# Reading a nanobody interface on a Helicobacter acylphosphatase

The surface covered on this acylphosphatase, from an unclassified Helicobacter, consists of its C-terminal stretch and neighboring strands and loops. It mixes acidic side chains with hydrophobic ones. The binder is a 121-residue nanobody.

Target sequence: MTYHILATGKVQGVGFRNMTERLAKLLNLKGTVQNLENGQVEIYINADEKDLESLKASLFEGNSKSRLDKLDCKVIDDIDFEDFVVLR

Starting nanobody: QVQLVESGGGLVQAGGSLRLSCTASGYPVSLLDVAWYRQAPGKERELVAAIFTSGSKAYADSVKGRFTISRDNTKNTVSLQMDSLKPEDTAVYYCNARRQKPGSDAQETFWGQGTQVTVSS

The structures are models, and every effect on binding comes from a computed interface score, with no experiment behind it. Numbering runs sequentially along each chain, not by an antibody scheme. Each round is compared with the template, the best design so far. Substitutions are always in the binder.

## Round 1: F52Y + Y59L

What happens when CDR2 gains a hydroxyl at one position and loses a ring at another?

Result: The variant ranks higher and becomes the template. Y52 packs against target T32 and L87, as F52 does, though the contact with V85 drops out. L59 keeps the backbone hydrogen bond to target D80. These contacts do not explain the gain, and this round cannot separate the two substitutions.

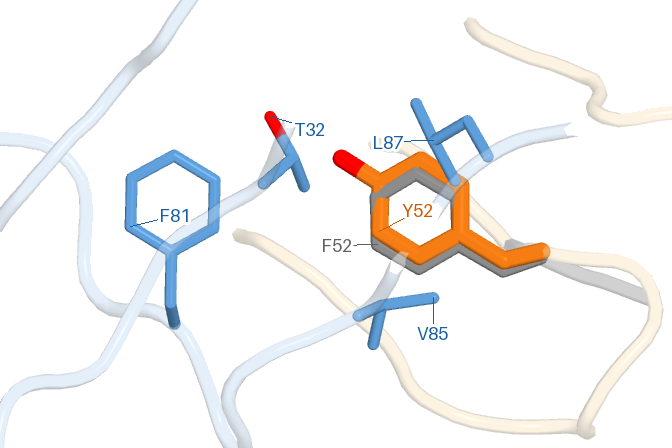
F52Y beside target T32, F81, V85 and L87, with the old side chain gray, the new one orange and target residues blue. In every panel, a dashed line is a polar contact in that particular model; only those that persist from model to model count as bonds in the text.

## Round 2: Q100E

Does an acid in place of this CDR3 amide matter?

Result: Predicted affinity is essentially unchanged, and the template stays. E100 still rests against target R88 but lacks the backbone hydrogen bond that Q100 makes there. Despite their opposite charges, no salt bridge forms.

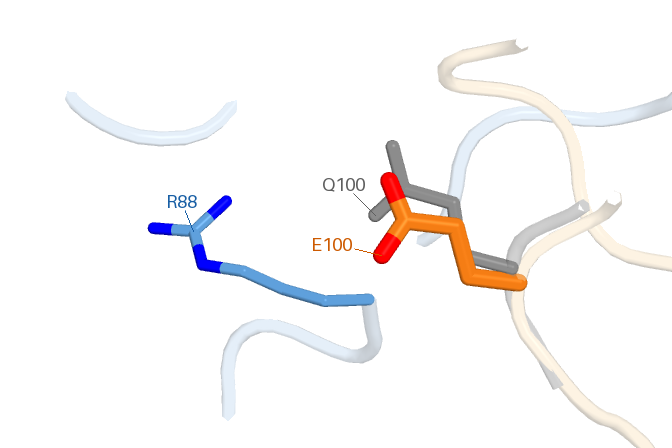
Q100E with target R88.

## Round 3: L59Y + G103R

How does restoring the CDR2 tyrosine fare alongside an arginine in CDR3?

Result: The pair is far inferior by the score. In the template, L59 bonds to the backbone of target D80, while G103 has no steady contact. The variant cannot be placed reliably, so its contacts are unknown. Losing glycine's flexibility may contribute.

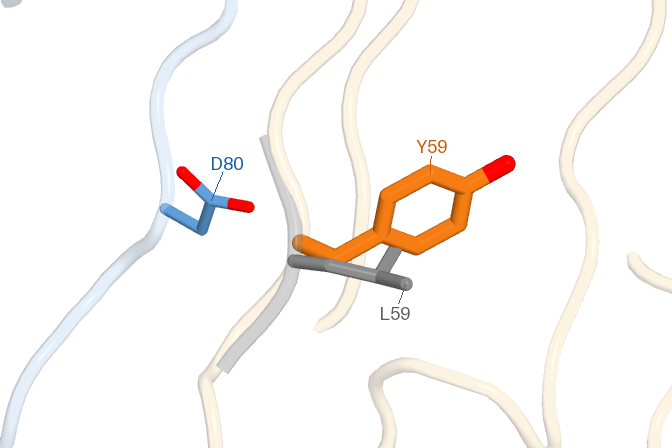
L59Y with target D80.

## Round 4: S56H

What does a ring do in place of this CDR2 serine?

Result: It is predicted to weaken binding. S56 only grazes target E82, D83 and V85, and the histidine variant has no dependable placement. The larger side chain may crowd this edge of the interface.

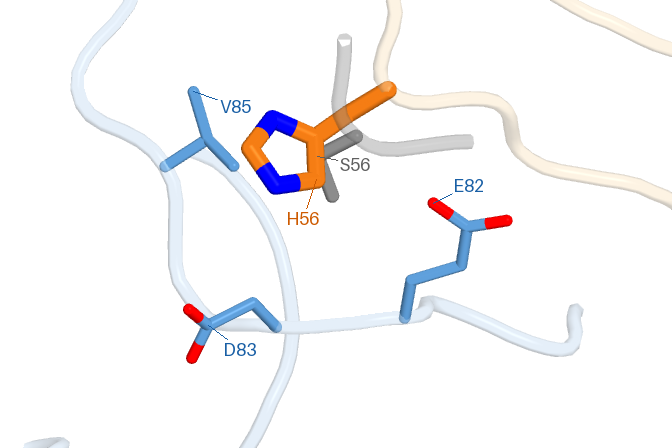
S56H near target E82, D83 and V85.

## Round 5: S54V + K57R

What follows from a more hydrophobic residue and a different base in CDR2?

Result: The variant ranks about level with the template and is not kept. V54 packs against target V85, which serine only brushes. R57 retains lysine's packing and backbone hydrogen bonds with target E82 and adds a salt bridge. More contacts need not mean a better design.

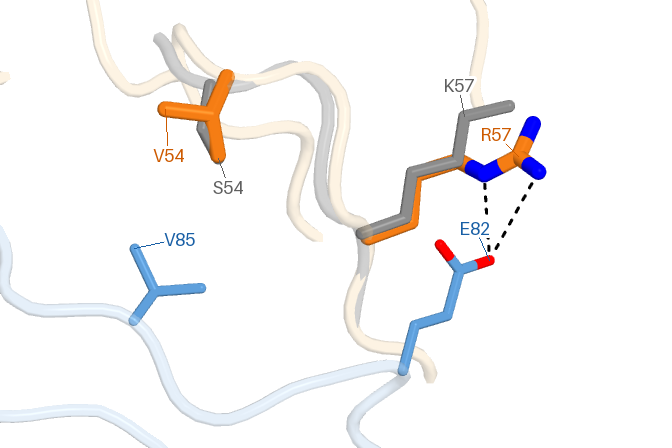
K57R and S54V with target E82 and V85.

## Round 6: D33W + D105H

Can rings replace aspartates in CDR1 and CDR3?

Result: Predicted affinity falls. In the template, D33 lies at the fringe of target L87 and R88, and D105 hydrogen-bonds to the backbone of target G13. The variant's position is uncertain. Added bulk or lost negative charge could be responsible, at either site.

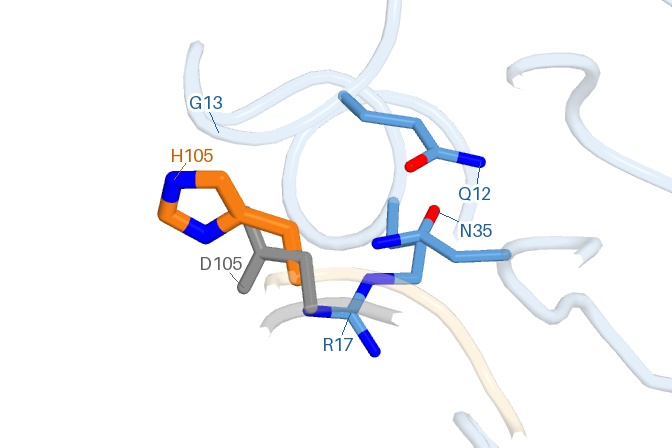
D105H near target Q12, G13, R17 and N35.

## Round 7: Y52N + L59A

What if two CDR2 side chains shrink?

Result: The change is predicted to destabilize the complex greatly, and no reliable arrangement emerges. Asparagine probably cannot reproduce the broad face that Y52 lays against target T32 and L87. Alanine could in principle keep the backbone bond to target D80, but its effect is not isolated.

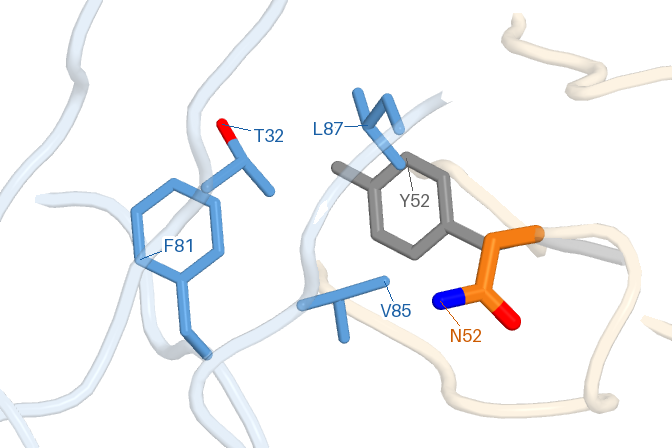
Y52N overlaid on the template's pose, with target T32, F81, V85 and L87.

## Round 8: Y52I + K57I

How do two isoleucines fare in CDR2?

Result: This design ranks far lower, with no trustworthy binding geometry. It gives up both the ring against target T32 and L87 and the positive charge beside target E82. Hydrophobicity alone may not suffice at position 52, although K57I could also account for the loss.

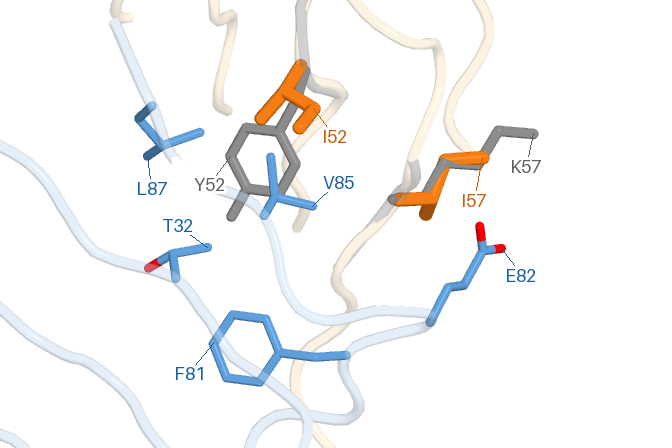
Y52I and K57I overlaid on the template's pose, with target T32, F81, E82, V85 and L87.

## Round 9: A58N + R99P

What comes of an amide in CDR2 and a proline in CDR3?

Result: Predicted affinity falls steeply, and the variant's placement is unresolved. In the template, A58 packs against target F81, a nonpolar contact that asparagine may suit poorly. R99 hardly reaches target R88, but proline restricts the backbone and could reshape the loop.

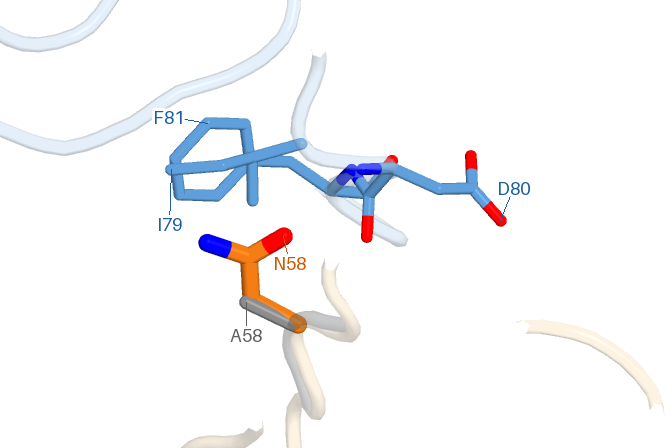
A58N overlaid on the template's pose, with target I79, D80 and F81.

## Round 10: Q107L

What is the effect of swapping this CDR3 glutamine for a nonpolar residue of similar size?

Result: The variant is inferior by the score. Q107 packs against target Q34 and hydrogen-bonds to it. Leucine keeps the packing and reaches target R88, but cannot make that bond. Binder R98 also loses its salt bridge to target E42. Keeping bulk here without a polar partner may be the cost.

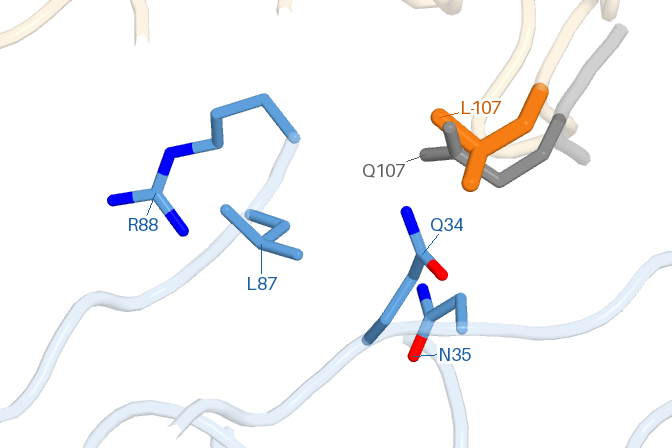
Q107L with target Q34, N35, L87 and R88.

## Round 11: Q107G

And if the same side chain is removed altogether?

Result: The substitution is predicted to strengthen binding and enters the template. G107 only skims target N35, L36 and E37. The bond to target Q34 is gone, as is the one from binder D105 to target G13. Since both leucine and glycine lose the Q34 bond, that loss alone cannot decide the outcome. Glycine may give CDR3 room or flexibility to settle.

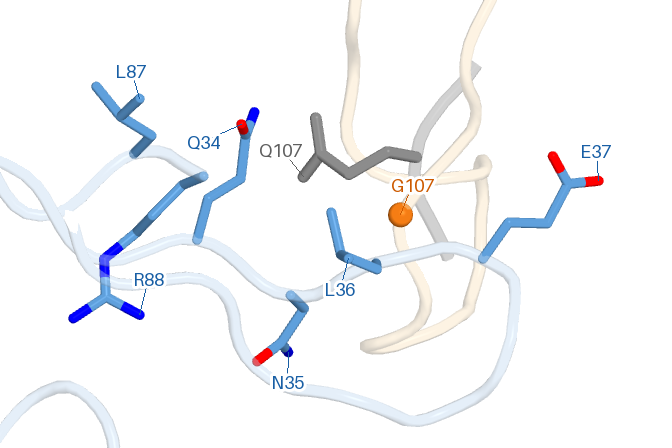
Q107G with target Q34, N35, L36, E37, L87 and R88.

## Round 12: R98H + K101R

What happens when CDR3 loses an arginine at one position and gains one at another?

Result: The pair is superior by the score and is carried forward. R98's hydrogen bond to target Q34 and salt bridge to target E42 give way to H98 packing against target L87 and R88. Whereas K101 just grazes target E37, R101 forms a backbone hydrogen bond with R88.

Elsewhere, binder L47 gains packing on target F81 and binder A106 on target N35, while binder D105 loses its packing on target G13. CDR3 seems to shift toward the target's C-terminus, though neither substitution can take sole credit.

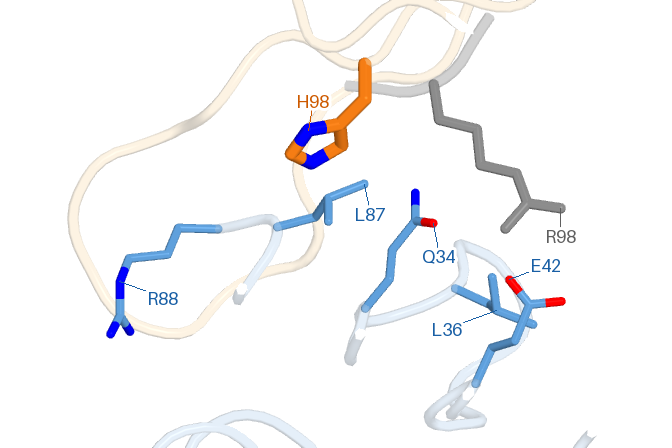
R98H with target Q34, L36, E42, L87 and R88.

## Round 13: D105Q

Does a longer, neutral side chain matter at this CDR3 position?

Result: Predicted affinity falls. Both residues make only glancing contact with target R17, N35 and R88, so the contacts offer no clear explanation. Aspartate may benefit from longer-range attraction to the two arginines.

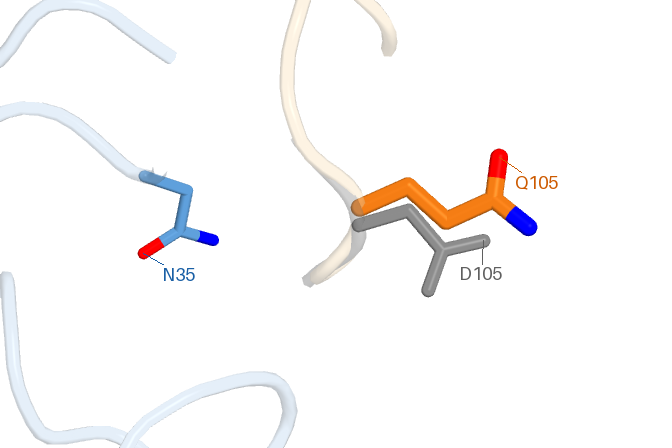
D105Q with target N35.

## Round 14: T53I + D105Q

How does that glutamine fare with an isoleucine in CDR2?

Result: The combination ranks lower than the template. Neither T53 nor I53 touches the target steadily, and Q105 stays peripheral. D105Q, unfavorable alone, could account for the decline.

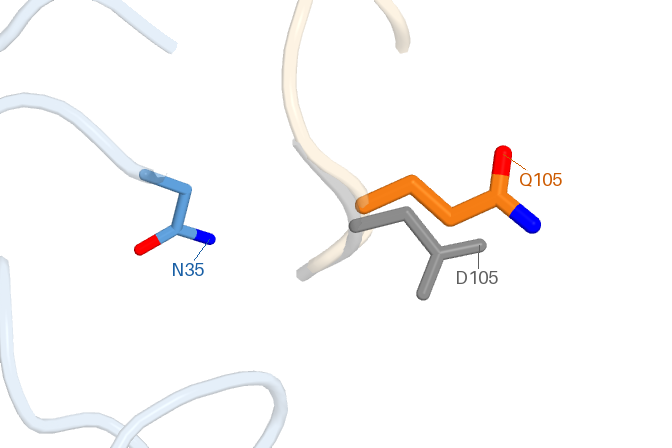
D105Q, from the pair with T53I, beside target N35.

## Round 15: D105Q + E108H

What if CDR3 gives up two acids at once?

Result: This is predicted to weaken binding greatly. Position 108 has no steady target contact with either residue, and Q105 again only brushes target R17, N35 and R88. The drop exceeds that for D105Q alone, suggesting an indirect effect of E108H through charge or loop shape.

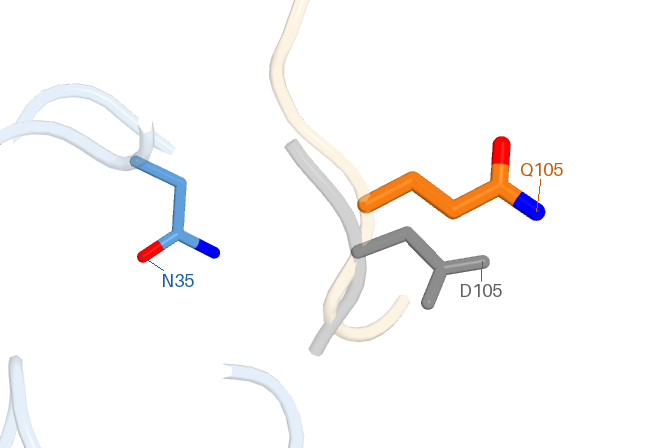
D105Q, from the pair with E108H, beside target N35.

## Round 16: L59Y

What does the original CDR2 tyrosine do when restored by itself?

Result: It is predicted to destabilize the complex. The backbone bond to target D80 persists, and binder K64 even gains packing on D80. Leucine is therefore favored in this template, for reasons the contacts do not reveal.

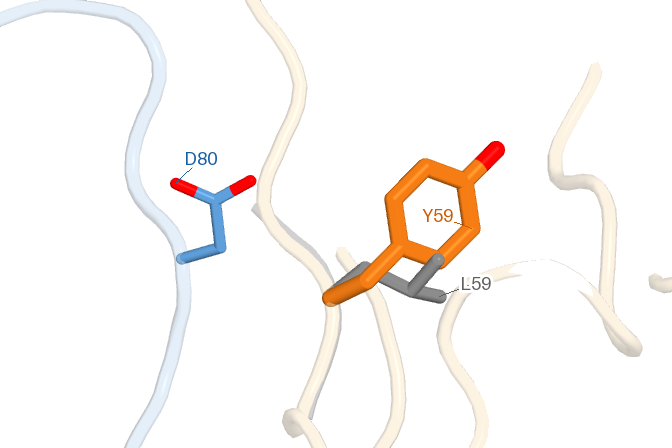
L59Y on the round 12 template, with target D80.

## The final design

The best design is the round 12 template, carrying F52Y + Y59L + R98H + K101R + Q107G. It ranks far higher than the start, and its predicted interface is moderately confident.

Final nanobody: QVQLVESGGGLVQAGGSLRLSCTASGYPVSLLDVAWYRQAPGKERELVAAIYTSGSKALADSVKGRFTISRDNTKNTVSLQMDSLKPEDTAVYYCNAHRQRPGSDAGETFWGQGTQVTVSS

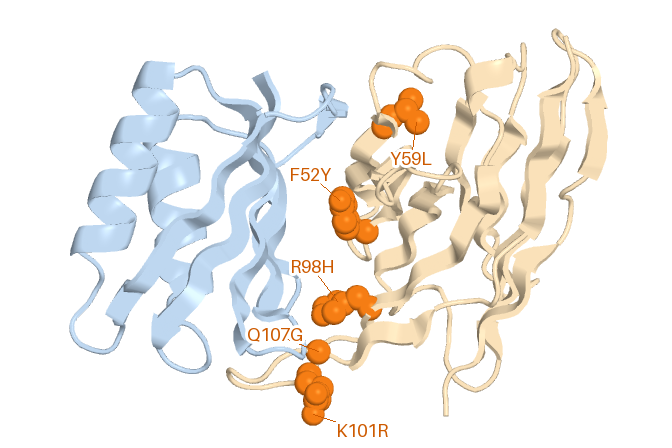
The whole final complex, with the target pale blue, the binder pale orange and changed side chains as orange spheres.

## What this target wants

The predictions favor a binder that follows the target's C-terminal stretch backbone to backbone: binder D61, L59, K57 and R101 bond to target D78, D80, E82 and R88, respectively. Leucine is preferred to tyrosine at 59, and either lysine or arginine appears acceptable at 57.

Around these bonds, the models favor an aromatic residue at binder 52 against target T32, V85 and L87, and nonpolar L47 and A58 against target F81, though this support comes from paired substitutions and modelled contacts. Framework E44 and K64 add salt bridges to target K74 and D80, but are never varied. In CDR3, the predictions favor H98 together with R101, glycine at 107, and acids at 105 and probably 108.

They argue against histidine at 56, leucine at 107 and glutamine at 105. The paired changes that remove the ring at 52, replace G103 or put proline at 99 all carry large predicted losses and are best avoided.